# Fitting a nanobody to a plant U-box domain

This site on the U-box domain of Arabidopsis thaliana putative U-box domain-containing protein 46 mixes greasy side chains with polar and charged ones along a helix and its neighboring loops. A binder has to cover the nonpolar patches without stranding the polar groups beside them.

Target: EVPKEFICTLSNTIMIEPVIIASGQTYEKRYITEWLKHERTCPKTKQVLSHRLWIPNHLISDLITQWCLVNKYD

Starting nanobody: QVQLQESGGGLVQAGGSLRLSCAASGRTSGLYAMGWFRQAPGTEREFVAAIKGSRLTLYYADSVKGRFTISIDKAKNTVYLQMNSLKPEDTAVYYCAALLVQSSGRLRRYWGQGTQVTVSS

The predicted pose of the binder on its target:
Amino acid sequence: EVPKEFICTLSNTIMIEPVIIASGQTYEKRYITEWLKHERTCPKTKQVLSHRLWIPNHLISDLITQWCLVNKYD
Amino acid sequence: QVQLQESGGGLVQAGGSLRLSCAASGRTSGLYAMGWFRQAPGTEREFVAAIKGSRLTLYYADSVKGRFTISIDKAKNTVYLQMNSLKPEDTAVYYCAALLVQSSGRLRRYWGQGTQVTVSS
Repeated sequence: EVPKEFICTLSNTIMIEPVIIASGQTYEKRYITEWLKHERTCPKTKQVLSHRLWIPNHLISDLITQWCLVNKYD
Repeated sequence: QVQLQESGGGLVQAGGSLRLSCAASGRTSGLYAMGWFRQAPGTEREFVAAIKGSRLTLYYADSVKGRFTISIDKAKNTVYLQMNSLKPEDTAVYYCAALLVQSSGRLRRYWGQGTQVTVSS
């Protein structure tokens, strides 16, 4: 069972490139960047964002990778 | 479909070293990570080491840290496992594995045929 924290709420799949936005929430990069072209809000919190920038979430990325390697994910 | 070819296994005395290789060929688009697992008789296949291609991040099982080193030649899609200070408990069939991102966005794991490593006391 894949932990909910590893699933992007926009894509409903495991995040390959997790990124953090201004609200502190993490999403799959390709989905949140498309969202931010047209919206200035966080999808989950509805908060109006101070900026549209994102940064890689290396911690979540490494946790996801380790989980996938250990748990025989198909 | 991706194909994984291992080589480099064999018989070695305790304290010795071996270097395993795994070449990925065929459809390698979406290659997310490559690595090694091992299985001793009567046990389940266990994780050994892996490298994630996007940042070249290295992952090791606690039992091999400091003794094994994983590396990659990206031009050849080949991963190497340098195994030093080998112990009898490292005896196992070593399997190469690759994780690929499918068009759906899901990860899928592929296995090689395995190569035997035997460490004598």

Numbering is sequential along each chain, not by an antibody scheme. All structures and effects here are computed, and none is measured. Each mutant is built on, and compared with, the incumbent, the best design so far.

## CDR2 and CDR1 along the target helix

A50L is predicted to diminish binding. In the starting design, CDR2's A50 sits against target L69, which the binder's F37, F47 and L99 also surround. The mutant cannot be placed reliably, so its contacts are unknown, but leucine may be too large for this space.

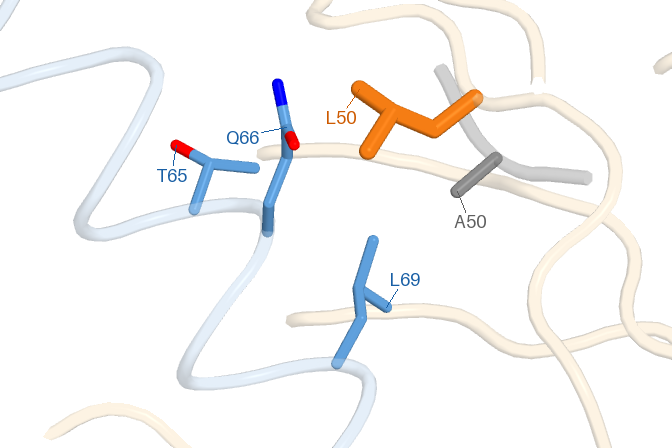
A50L near target T65, Q66 and L69, with the old side chain gray, the new one orange and target residues blue. Only one of the repeated predictions is pictured each time, with dashes for its possible hydrogen bonds; only those that persist from model to model count as bonds in the text.

The combination A50M, T57N, Y59K and V101Y comes out behind in the prediction, again with an uncertain pose. It enlarges position 50 and removes CDR2's Y59, which hydrogen-bonds to target D62 and lies across T65, Q66 and L69. Either change could be costly, but neither is separated from the others.

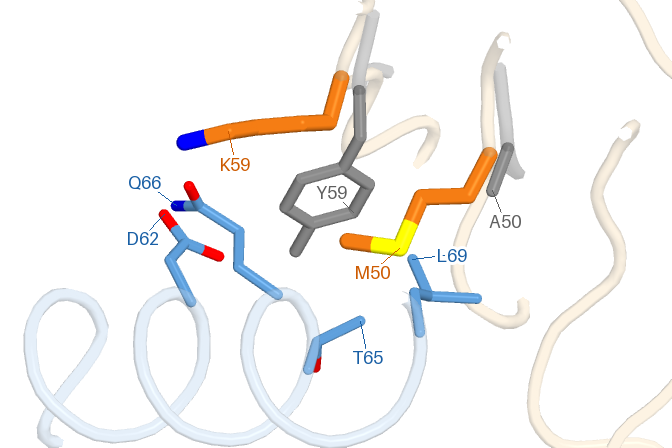
A50M and Y59K laid onto the earlier pose, beside target D62, T65, Q66 and L69.

With Y32R, R55S, L107G and R109M, the modelled interaction gets much weaker. All four replaced residues make contacts in the incumbent: Y32 with target I16 and T65, R55 with H58, L107 with I16, C68 and Y73, and R109 with K72 and the nearby backbone. No dependable pose emerges, and the blame cannot be divided.

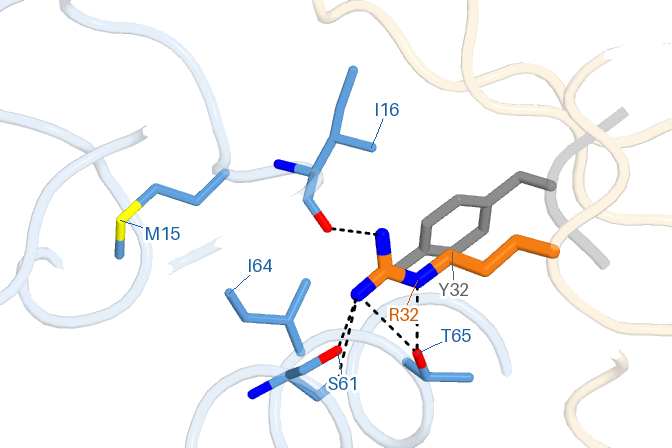
Y32R beside target M15, I16, S61, I64 and T65.

## CDR3 and the target's C-terminal end

V101I leaves predicted binding about level. In CDR3, valine rests on target I16, whereas isoleucine finds no lasting partner. The binder's framework gains contacts with target V70 and K72 while L107 leaves C68 and Y73, so gains and losses may cancel.

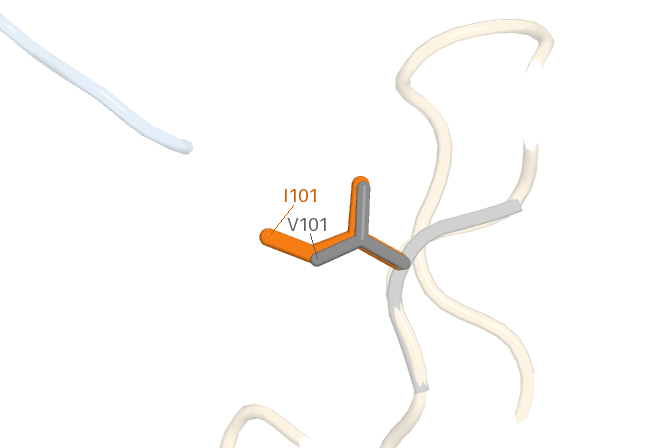
V101I, with the old binder laid onto the new pose and no target residue close enough to draw.

R109K also makes little predicted difference. Arginine, in CDR3, hydrogen-bonds to the backbone of target C68 and L69 and leans on K72. Lysine keeps those bonds and adds one to the N71 backbone, but gives up the K72 packing. One flexible cation seems to serve as well as the other.

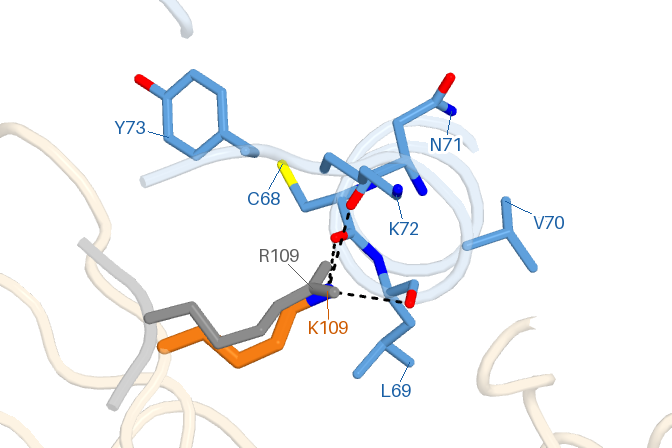
R109K beside target C68, L69, V70, N71, K72 and Y73.

R109Y is predicted to boost binding greatly and becomes the incumbent. Tyrosine hydrogen-bonds to the backbone of target C68 and Y73 and lies against K72, Y73 and D74. The binder's F37 and R45 also engage target K72, although L99 leaves L69. A broad ring plausibly supports this tail better than a flexible chain, and it removes a positive charge from beside the target's lysine.

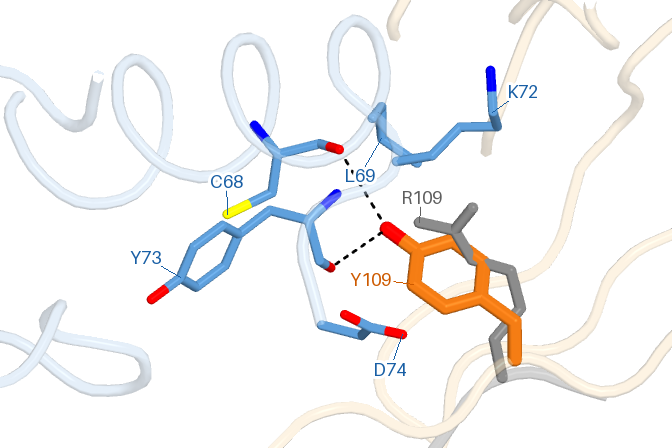
R109Y beside target C68, L69, K72, Y73 and D74, with the old binder laid onto the new pose.

## The loops around the contact area

S29D has essentially no predicted effect. Neither serine nor aspartate at this CDR1 position holds a contact with the target.

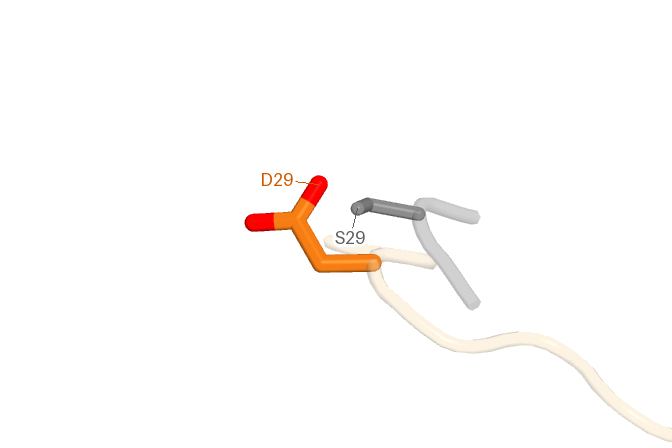
S29D, with no target residue near enough to draw.

L107I comes out about even in the prediction. Leucine in CDR3 touches target I16 and C68, while isoleucine keeps only I16, suggesting some tolerance in the shape of this nonpolar side chain.

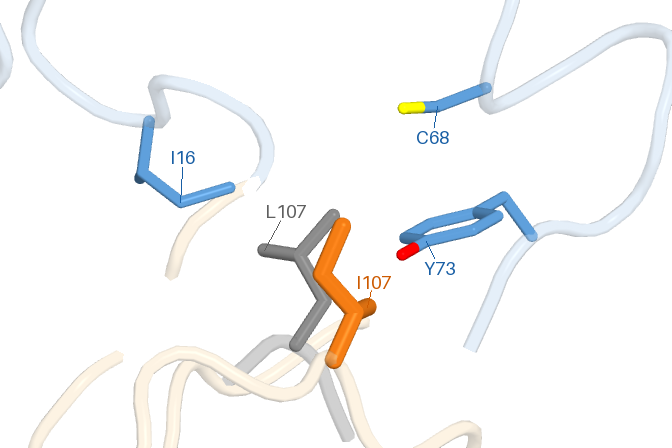
L107I beside target I16, C68 and Y73.

Together, Y32D, G53W, S104G and Y109R are expected to hurt binding badly. The pose shifts, D32 only grazes target I16 and T65, and R109 engages L69 through N71 instead of K72 through D74. Positions 53 and 104 make little or no contact. Undoing the earlier gain at 109 probably contributes, though this mutant cannot isolate it.

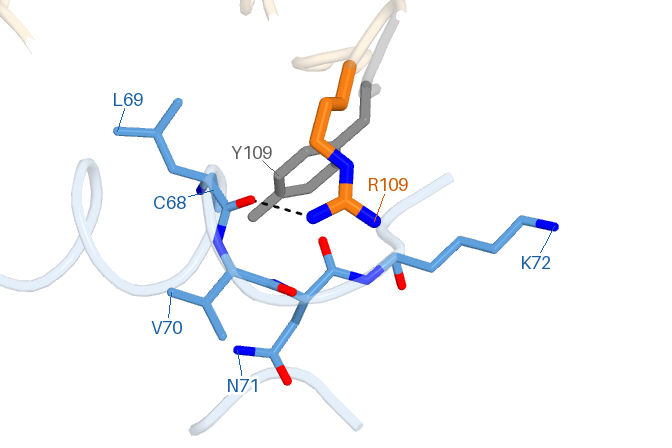
Y109R beside target C68, L69, V70, N71 and K72, with the old binder laid onto the new pose.

S104Y is expected to help and is carried forward. Its own contacts do not explain why: serine brushes target R30, and tyrosine merely brushes T13. Elsewhere, the binder's E44 forms a salt bridge with target K72, its G105 backbone hydrogen-bonds to Y73, and its R106 settles against D74. The benefit may come indirectly, through the positioning of CDR3.

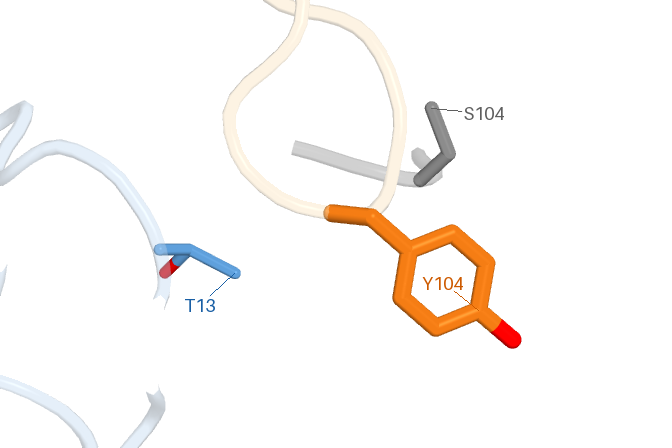
S104Y near target T13, with the old binder laid onto the new pose.

## The target's tail and the patch around I16

Y109F leaves the modelled interaction about as strong, so tyrosine stays. Phenylalanine loses the hydroxyl's hydrogen bonding but still lies against target K72, Y73 and D74, adds L69, and bonds to D74 through its own backbone. This suggests that the ring matters more than the hydroxyl.

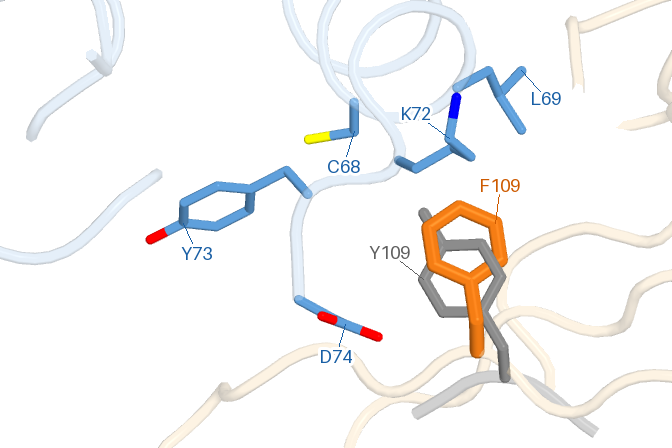
Y109F beside target C68, L69, K72, Y73 and D74.

For G105E, predicted binding hardly moves, and the incumbent stands. Glycine's backbone bond to target Y73 gives way to a glutamate that touches I16, forms a salt bridge with R30 and hydrogen-bonds to Y31. It also sits close to target E28, and repulsion between the two acids may offset these gains.

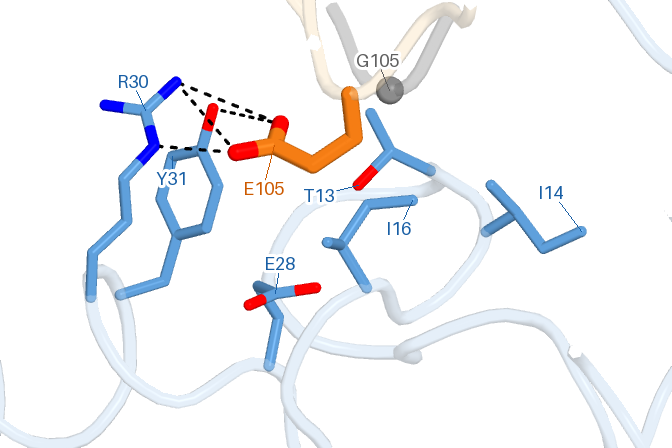
G105E among target T13, I14, I16, E28, R30 and Y31.

With Y32V, the modelled interaction gets weaker. The CDR1 tyrosine spans target I16 and T65 and hydrogen-bonds to the latter, while valine scarcely reaches T65. New contacts from the binder's K52 and T57 to target D62 apparently do not make up for the lost ring and hydroxyl.

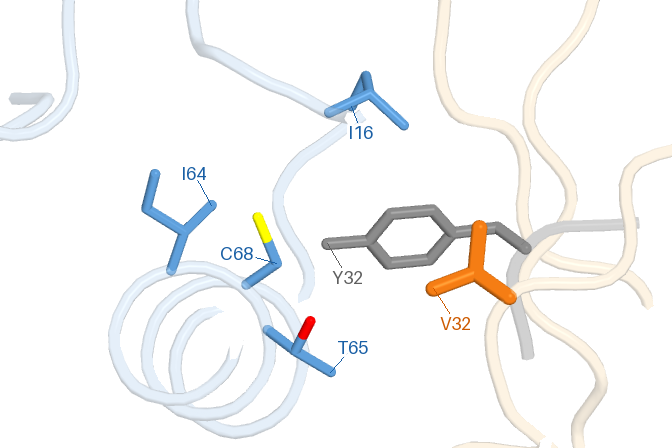
Y32V beside target I16, I64, T65 and C68.

A mutant carrying Y32N, L58T, Y104G and Y109F comes out behind in the prediction. N32 loses target T65 and only skims I16, G104 just brushes R30, and position 58 stays off the target. F109 still covers the tail and is neutral alone, so the tyrosines lost at 32 and 104 are the likelier causes.

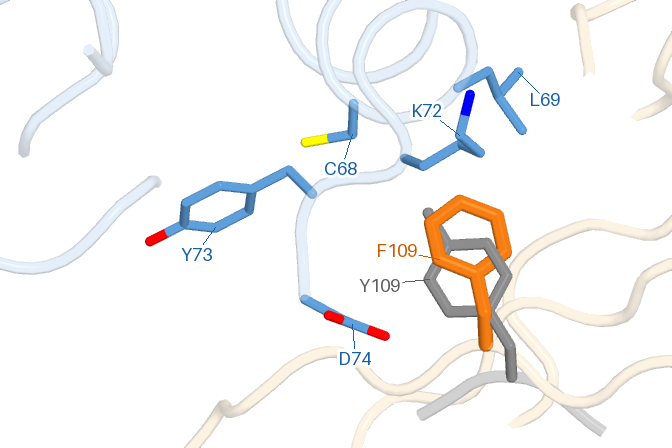
Y109F, one of this mutant's changes, beside target C68, L69, K72, Y73 and D74.

The set G53V, S103E, G105E and Y109F comes out ahead in the prediction, and all four mutations enter the incumbent. E105 again pairs with target R30 and Y31, F109 lies along the tail, and the binder's W111 now meets target K72. Neither V53 nor E103 holds a target contact. Since G105E and Y109F are each neutral alone, the gain may reflect their pairing or an indirect effect of the other two mutations.

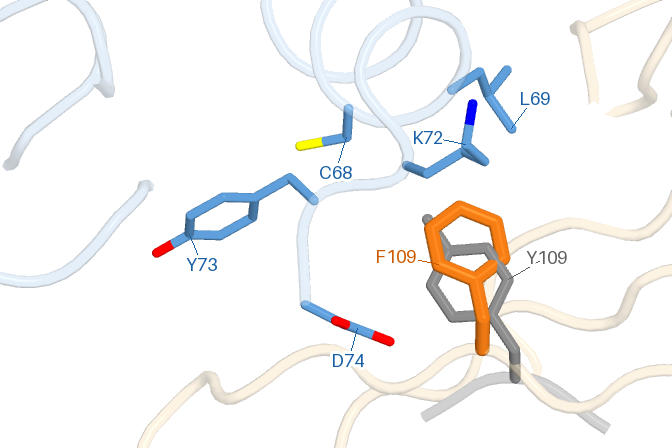
Y109F within this combination, beside target C68, L69, K72, Y73 and D74.

## The pocket for target L69

A50P is predicted to diminish binding sharply. Proline makes only glancing contact with target L69, and the binder's Y59 loses its hydrogen bond to D62 and its packing against T65 and L69. Proline restricts the backbone and lacks an amide hydrogen, so it may distort the start of CDR2.

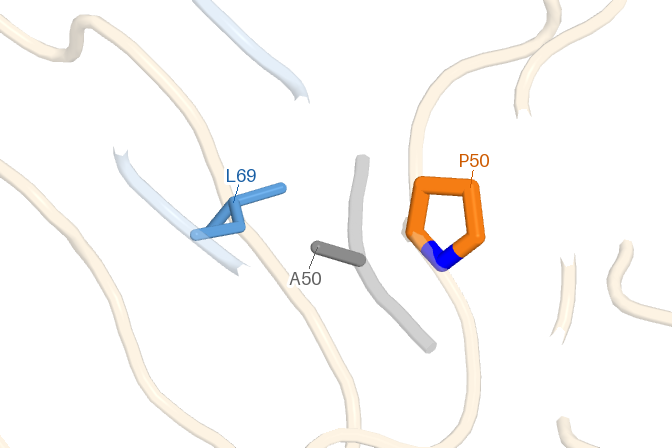
A50P beside target L69.

## The whole interface

The best design carries G53V, S103E, S104Y, G105E and R109F relative to the start. It comes out far ahead of that start in the prediction, with a confidently modelled interface.

Final nanobody: QVQLQESGGGLVQAGGSLRLSCAASGRTSGLYAMGWFRQAPGTEREFVAAIKVSRLTLYYADSVKGRFTISIDKAKNTVYLQMNSLKPEDTAVYYCAALLVQEYERLRFYWGQGTQVTVSS

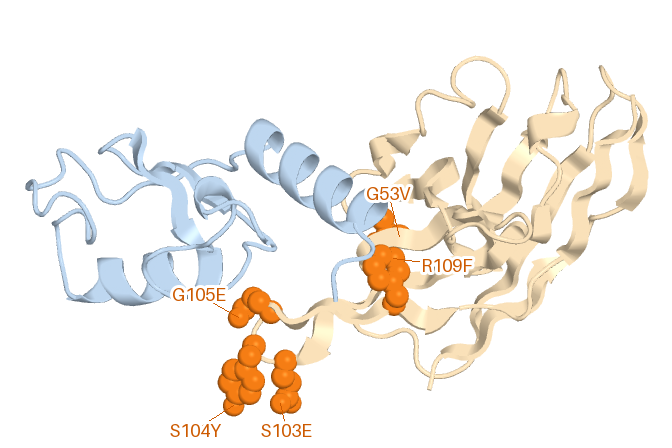
The final complex, with the target pale blue, the binder pale orange and side chains that differ from the start as orange spheres.

The predictions favor an aromatic ring at binder position 109, tyrosine or phenylalanine, against target K72, Y73 and D74. They favor a small alanine at 50, joining F37 and F47 around target L69, and a tyrosine at 32 that spans target I16 and T65. Tyrosine at 104 is also preferred, apparently for indirect reasons.

The binder's K52, R55 and Y59 supply polar partners for the target helix, though none is tested alone. Nonpolar residues at 101 and 107 cover target I16 and tolerate a swap to isoleucine. Glutamate at 105 can pair with target R30, but it neighbors E28 and brings no predicted gain by itself.

The predictions argue against bulk or proline at 50, giving up the tyrosine at 32, and a flexible cation in place of the ring at 109.